# Reading a nanobody interface on a sigma factor

A tryptophan sits amid the largely helical site studied here, flanked by greasy side chains, a glutamine and charged residues. The target is a sigma factor from Actinomycetes, possibly just one domain of it, and the binder is a nanobody.

Target sequence: MSDHATNPATEAFVAHRNLPCTVAYEMLGSAADAEDVLQETWLRWVKADLGQVRDQRAYLVRITIRQSLDRLRTIT

Starting nanobody: QVQLVESGGGLVQAGASLRLSCAASGSTALISGSPGGWYRQAPGKQRELVAAITSSGRSTNYADSVKGRFTISRDRAKNMVYLQMNSLKPEDTAVYYCNFLLIRLSDIGPSWGQGTQVTVSS

The two are predicted to dock like this:
């Protein structure tokens, strides 16, 4: 099997993807808005230096909440 | 499945511009709803994310080394993703690849294409 040299940050995001999806849906109440926030969270996540992050799940949740709050300001 | 074809690379002098294109074909429904990205791989180095864009095109992000010089965009209807590269530097020399993140699937996105070579001479 070929080793796909996938971005480690992307692999970590996919491994935890249910967490940001759940958080975004609970905050926004819409699957479409949650999908947008999930993608925006990924954009921020892939820029992060994960070697410097002590708690990846907590960091991911923090990003997700921030993006969800930003989204709420634009859909009201 | 999805096939990816990169184009637009070449040999240019420092300070020049290039515009890369990424054509996706196949099972395009998942591509139109997925974020896209441009990556690059220099000899002896790992492939790195250069720029990313959401499926709506509303949000973008860039590696620090290219911010202000590169612009990612997409045409969702045509399943195309573009990378406008301005003020090119010798450090930008690499094979450039596009791909898409299929966030809702447990499996990873499409297989990598051949890429397009960008060579920047000093």
């Amino acid at each position: 099997m070929s080793d796909h040299a996938t971005n480690p940050a992307t692999e970590a995001f996919v491994a935890h993807r249910n967490l940001p999806c759940t958080v975004a849906y609970e905050m926004l109440g819409s699957a479409a808005d949650a999908e947008d926030v999930l993608q925006e969270t990924w954009l921020r996540w892939v820029k992060a230096d994960l070697g410097q992050v002590r708690d990846q799940r907590a960091y991911l949740v923090r990003i997700t909440i921030r993006q969800s709050l930003d989204r709420l300001r634009t859909i009201t | 499945q999805v096939q990816l074809v990169e184009s637009g690379g070449g040999l240019v002098q420092a300070g020049a511009s290039l515009r890369l294109s990424c054509a996706a074909s196949g099972s395009t429904a998942l591509i139109s709803g997925s974020p896209g990205g441009w990556y690059r791989q220099a000899p002896g180095k790992q492939r790195e994310l250069v720029a990313a864009i959401t499926s709506s095109g509303r949000s973008t992000n860039y590696a620090d080394s290219v911010k202000g010089r590169f612009t990612i965009s997409r045409d969702r209807a045509k399943n195309m993703v573009y990378l406008q590269m301005n003020s090119l530097k010798p450090e930008d020399t690499a094979v450039y690849y596009c791909n898409f993140l299929l966030i809702r699937l447990s499996d990873i996105g499409p297989s990598w294409g051949q890429g397009t070579q960008v060579t920047v001479s000093s």

Every structure and binding outcome here is a computed prediction, with no affinity measurement behind it. Numbering runs sequentially along each chain and follows no antibody scheme. Mutations are always in the binder, and each design is built on and compared with the reference, the best design so far.

## CDR1 and CDR2 at the target's tryptophan helix

Design 1 makes S34T and P35R in CDR1. S34 grazes target Q39, while P35 rests against target Q39 and W42. How does the pair fare?

Prediction: Affinity decreases, and the starting nanobody remains the reference. No reliable pose emerges, so the new contacts are unknown. A long, charged arginine may be a poor substitute for a compact ring beside tryptophan.

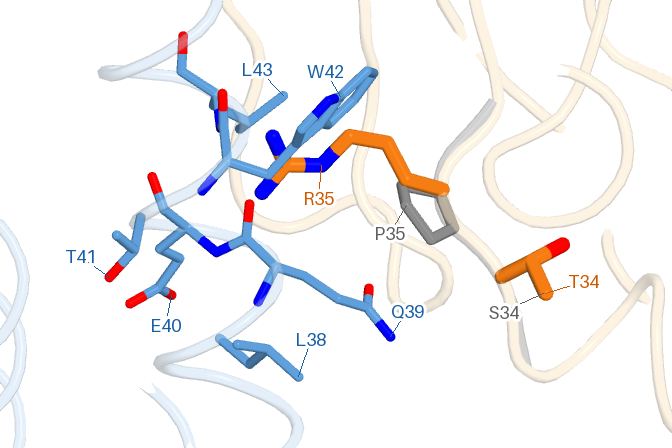
Binder mutations P35R and S34T near target Q39 and W42, with old side chains gray, new ones orange and target residues blue. Only one of the repeated predictions is pictured each time, with dashes for its possible hydrogen bonds; the description keeps to bonds found in a majority of the models.

Design 2 combines G36Y in CDR1 with S59D in CDR2. G36 only brushes target W42, and S59 hydrogen-bonds to target E40. What follows?

Prediction: This is expected to be a weaker binder, with no dependable placement. Aspartate would face the like charge of target E40, and tyrosine may crowd the space around the glycine. Either could be responsible.

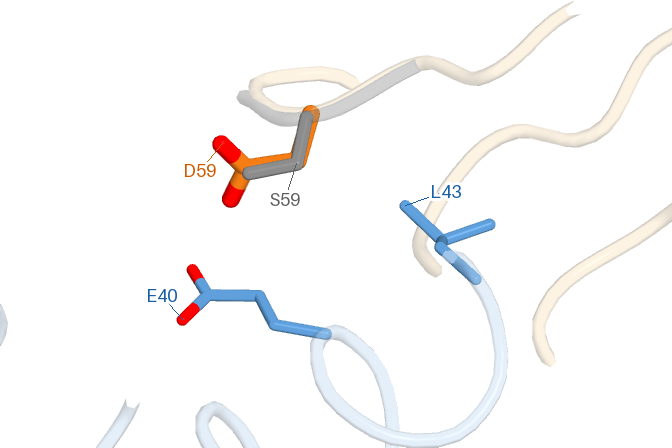
S59D beside target E40 and L43.

Design 3 introduces P35E and T54K. P35 lies on target Q39 and W42, and T54 in CDR2 nestles against target Q39, E40 and L43. Do charges suit these positions?

Prediction: The pair is predicted to impair binding, and its pose is uncertain. Lysine could in principle pair with target E40, but both mutations put long, charged groups where compact residues pack closely.

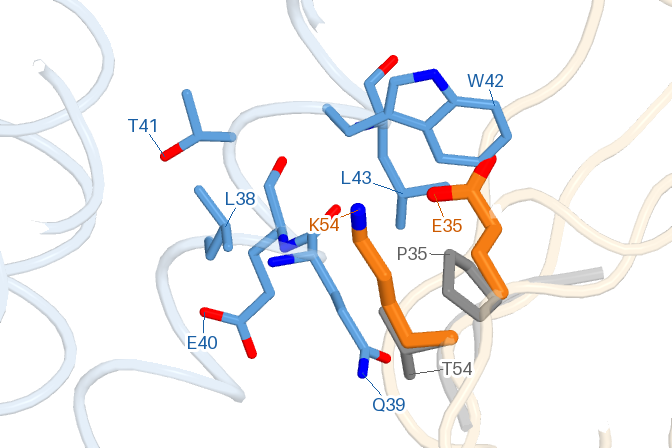
T54K and P35E near target Q39, E40, W42 and L43.

Design 4 joins P35R to I53L and L105Y. P35 packs with target Q39 and W42, whereas I53 just reaches target L43 and L105, in CDR3, just reaches target R17. What happens?

Prediction: The modelled interface deteriorates, leaving no trustworthy pose. Losing the proline is a shared suspect with designs 1 and 3, though the other mutations may contribute.

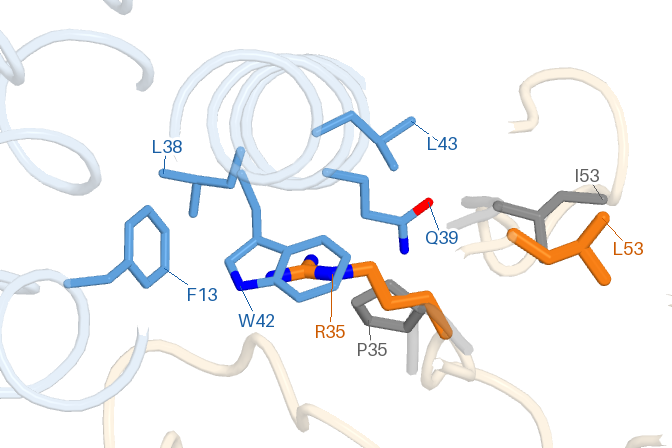
P35R and I53L with target Q39, W42 and L43.

Design 5 carries G33S and S59T. G33 makes a backbone hydrogen bond to target Q39, and the bonding partner of S59 is target E40. How does binding respond?

Prediction: The mutations are predicted to be tolerated, with about the same outcome, so the reference stays. S33 keeps the backbone bond, which needs no particular side chain. T59 still bonds to target E40 and also packs against it and target L43, probably through its added methyl, but without clear benefit.

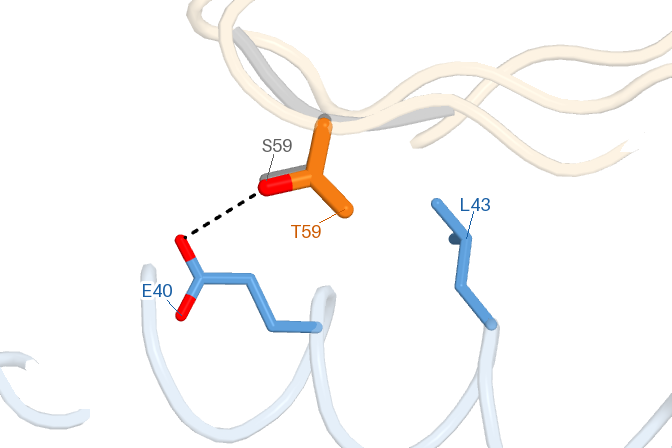
S59T next to target E40 and L43.

Design 6 makes L30S, G36V and T54S. L30 has no lasting target contact, G36 skims target W42, and T54 sits against target Q39, E40 and L43. What is the effect?

Prediction: A weaker binder is expected, and its position cannot be settled. Serine keeps threonine's hydroxyl but lacks the methyl, which may cost packing. Valine could also strain a backbone shaped around glycine.

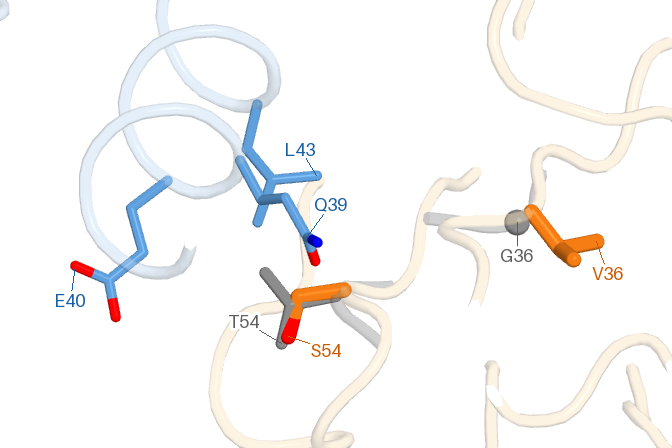
T54S and G36V, shown with target Q39, E40 and L43.

Design 7 pairs P35R with N61D. P35 covers target Q39 and W42. N61, in CDR2, hydrogen-bonds to the backbone of target L43 and packs against target L43 and K47. Does this help or hurt?

Prediction: It is predicted to be damaging, and no clear pose is found. Aspartate might attract target K47, but it cannot donate a hydrogen bond to a backbone carbonyl as asparagine can. The proline replacement clouds that explanation.

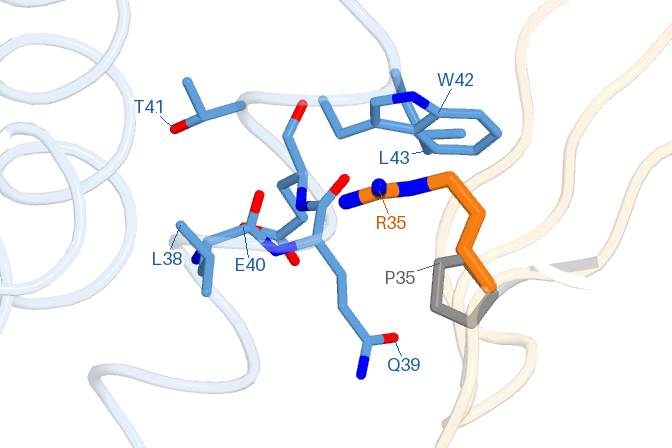
P35R among target L38, Q39, W42 and L43.

Design 8 brings G36S and S59Y. G36 has only marginal contact with target W42, and S59 offers its hydroxyl to target E40. What do these new hydroxyls do?

Prediction: Affinity falls, with no convincing pose. Tyrosine holds its hydroxyl much farther out than serine or threonine, perhaps overshooting target E40. Alternatively, position 36 may resist even a small side chain.

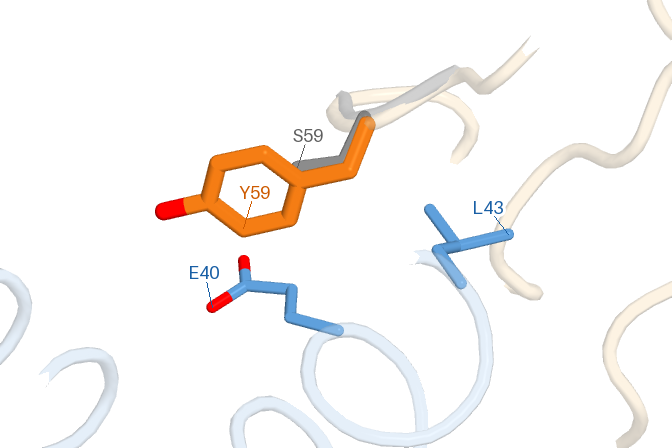
S59Y alongside target E40 and L43.

Design 9 changes CDR2 with T54Q and S55Y. T54 packs with target Q39, E40 and L43, while S55 bonds to target Q39 through both backbone and side chain. What results?

Prediction: Binding is predicted to be impaired, and the new contacts cannot be read. Both replacements are larger and may disturb a close fit around target Q39.

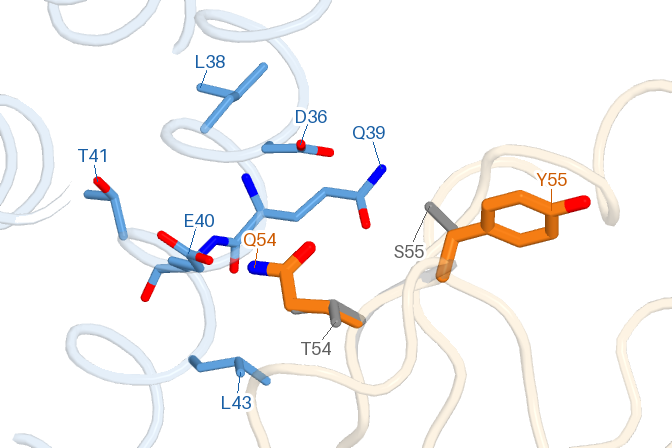
T54Q and S55Y near target Q39, E40 and L43.

Design 10 makes T54M and S55N at the same positions, where T54 lies against target Q39, E40 and L43 and S55 hydrogen-bonds to target Q39. How does this chemistry compare with the reference?

Prediction: The modelled interface deteriorates and has no secure pose. Methionine can pack and asparagine can hydrogen-bond, so shape and reach may matter here more than chemical class.

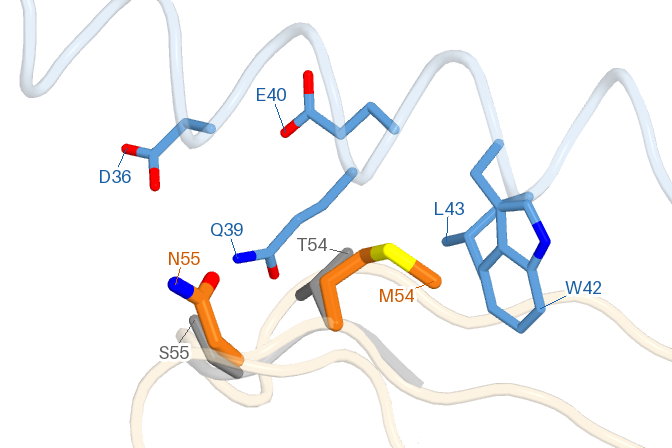
T54M and S55N near target Q39, E40 and L43.

Design 11 combines P35Y and N61D. P35 meets target Q39 and W42, and N61 meets target L43 and K47, bonding to the leucine's backbone. What is the outcome with an aromatic residue near the tryptophan?

Prediction: Expect a weaker binder, again without a firm pose. Arginine, glutamate and tyrosine at position 35 all accompany predicted losses, suggesting that proline's size or rigidity matters, although none is tested alone.

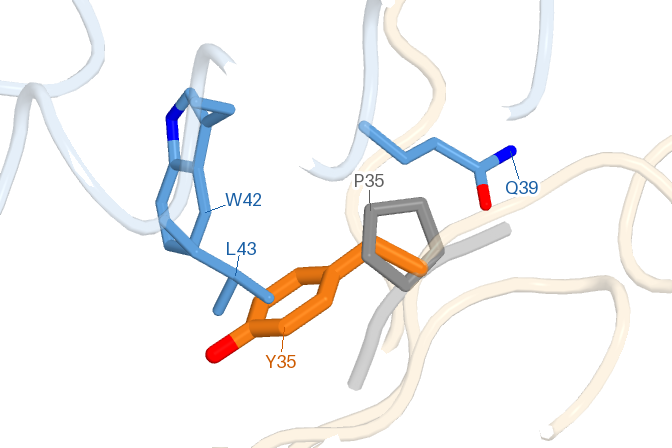
P35Y with target Q39, W42 and L43.

## CDR3 and the surrounding contacts

Design 12 makes G33K in CDR1 and L102A and L105Q in CDR3. The backbone of G33 bonds to target Q39, L102 has no persistent contact, and L105 grazes target R17. What changes?

Prediction: Affinity increases, and this becomes the reference, carrying all three mutations forward. K33 retains the backbone bond. The backbones of A102 and Q105 now hydrogen-bond to target R17, and Q105 also bonds to target N18. The loop may be settling closer to that helix, though no single mutation can be credited.

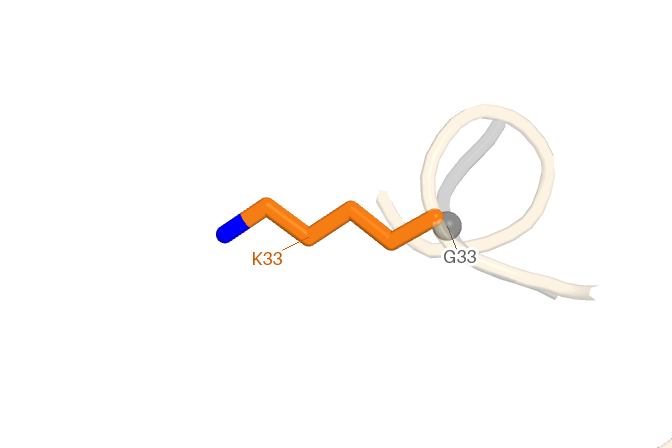
G33K, with no target residue close enough to be drawn.

Design 13 introduces T54S and L101W. In the current reference, T54 packs on target Q39 and L43, and L101 lies against target F13 and W42. How does tryptophan fare among these aromatics?

Prediction: The pair is predicted to be severely damaging, with no credible pose. The indole may be too bulky for the space leucine fills, and the loss of the methyl at position 54 could add to the harm.

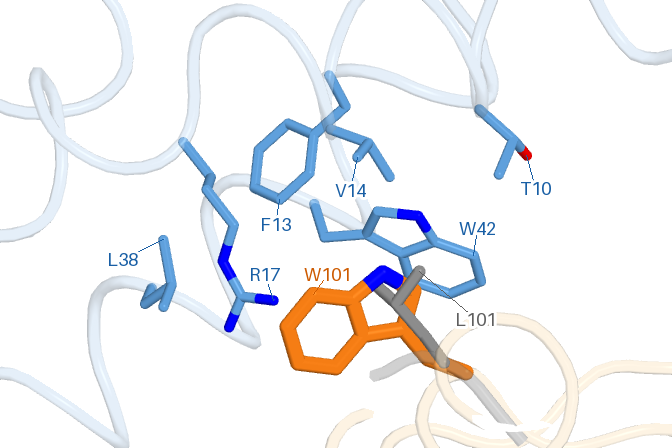
L101W near target F13, L38 and W42.

Design 14 makes T54S, I103L and P110D. T54 contacts target Q39 and L43, I103 packs against target L38 and Q39, and P110 makes no regular contact. What is the effect?

Prediction: Affinity decreases sharply, and the placement is unresolved. T54S recurs from designs 6 and 13, making it a suspect. Leucine's different branching, or a loop loosened by losing proline, could also matter.

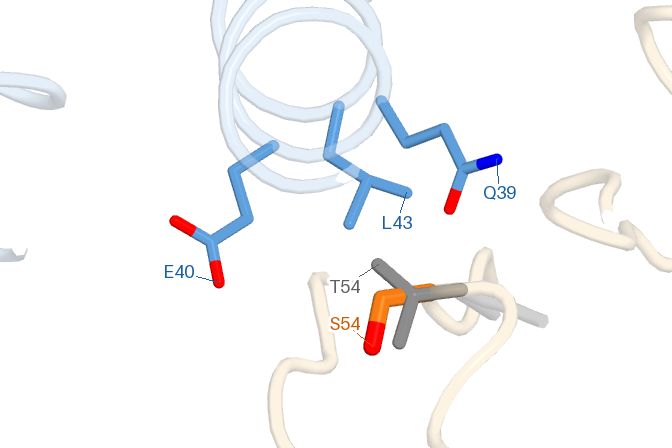
T54S beside target Q39, E40 and L43.

Design 15 carries S34N and L101I. S34 brushes target Q39, and L101 packs on target F13 and W42. How does the interface respond?

Prediction: The modelled interface improves, and both mutations enter the reference. N34 still only brushes target Q39, while I101 packs on target W42 alone. Binder Y39 and N99 gain packing on target A5, and binder S59 on target E40, while binder L49 loses target V46. The local contacts do not explain the gain, which may reflect a subtle reseating.

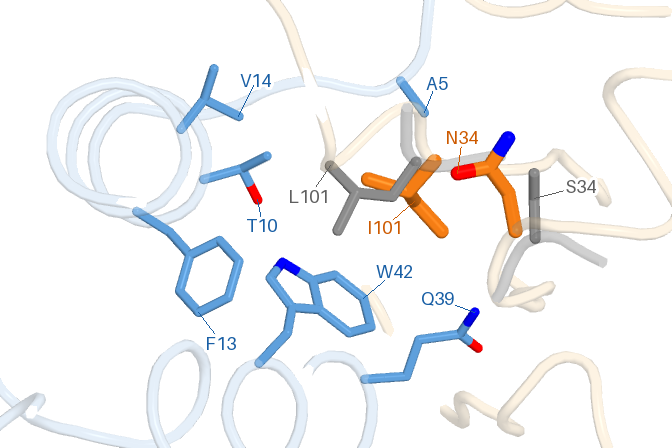
L101I and S34N near target F13, Q39 and W42.

Design 16 makes A102P and Q105L. In the present reference, A102 only skims target V14 and Q105 no longer holds a steady contact. What follows from these CDR3 mutations?

Prediction: The pair is predicted to be advantageous and joins the reference. P102 packs on target V14 and R17, with a backbone bond to R17. L105, the starting residue restored, now lies against target R17, N18 and C21. The pose shifts: binder Y39 packs on target N7 and bonds to target T10, and binder Q46 meets target P8, while the packing gained in design 15 disappears. Proline may shape the loop so that leucine reaches the helix.

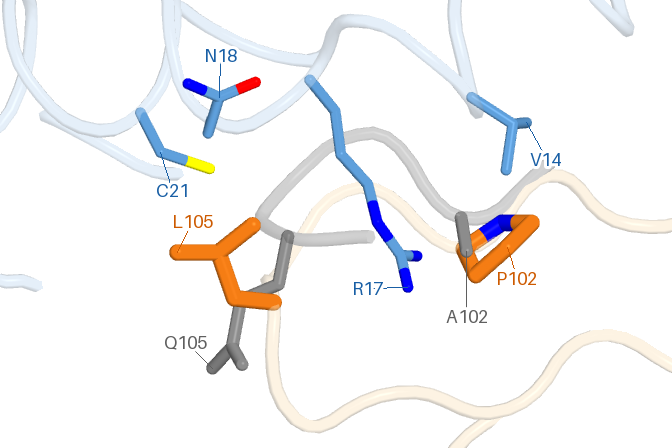
Q105L and A102P with target V14, R17, N18 and C21.

Design 17 introduces N34K and I103K. N34 lightly touches target Q39, and I103 rests against target E35, L38 and Q39. How do lysines fare near this glutamate?

Prediction: A much weaker binder is expected, so the reference is unchanged. K34 has no stable contact, and K103 packs on target R17 instead of isoleucine's partners. The pose moves, and binder L105 gains target V14, but binder Y39 and Q46 lose their hold on target N7, P8 and T10. Losing hydrophobic packing on target L38 is a plausible cause.

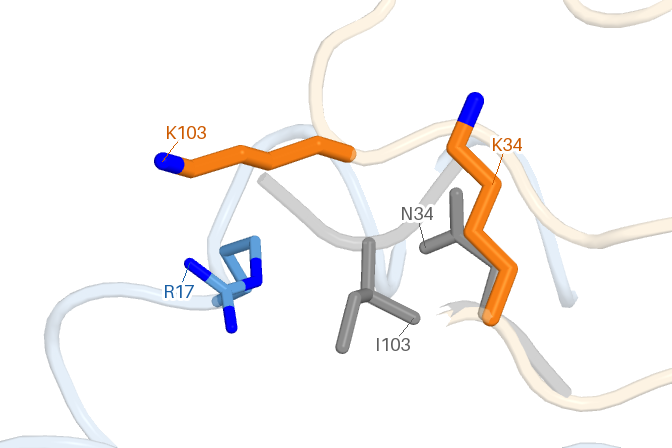
I103K and N34K, shown with target R17.

## The whole interface

Design 16 is the best overall, differing from the start by G33K, S34N, L101I and A102P. It is predicted to bind far better than the starting nanobody, though its modelled interface is only moderately confident.

Final nanobody: QVQLVESGGGLVQAGASLRLSCAASGSTALISKNPGGWYRQAPGKQRELVAAITSSGRSTNYADSVKGRFTISRDRAKNMVYLQMNSLKPEDTAVYYCNFIPIRLSDIGPSWGQGTQVTVSS

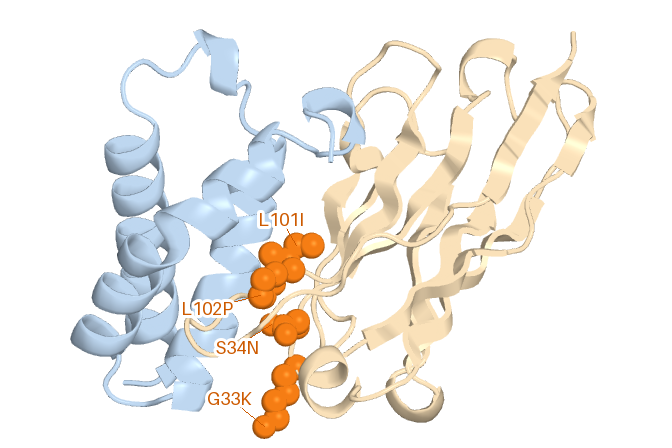
The final complex, with the target pale blue, the binder pale orange and side chains that differ from the start as orange spheres.

## What this target wants

The predictions favor compact, nonpolar residues around target W42, supplied by binder P35, L49, A52 and I101, the last also reaching target F13 in the final model. They favor isoleucine at binder position 103 against target L38, and P102 with L105 along target V14, R17, N18 and C21, where CDR3 backbone bonds hold R17.

Around target Q39 and E40, they favor short hydroxyl residues: binder T54, S55, and serine or threonine at 59. Position 33 bonds through its backbone and accepts varied side chains. Binder N61 bonds to the backbone of target L43, binder D64 and R104 form salt bridges with target K47 and E35 respectively, and the framework contacts the target's N-terminal stretch.

Since mutations always come in groups, the cautions are inferences. The predictions argue against replacing binder P35, G36, T54, S55 or N61, against aspartate or tyrosine at 59, and against tryptophan at 101 or lysine at 103. On this surface, close fit appears to count for more than added bulk or a nearby opposite charge.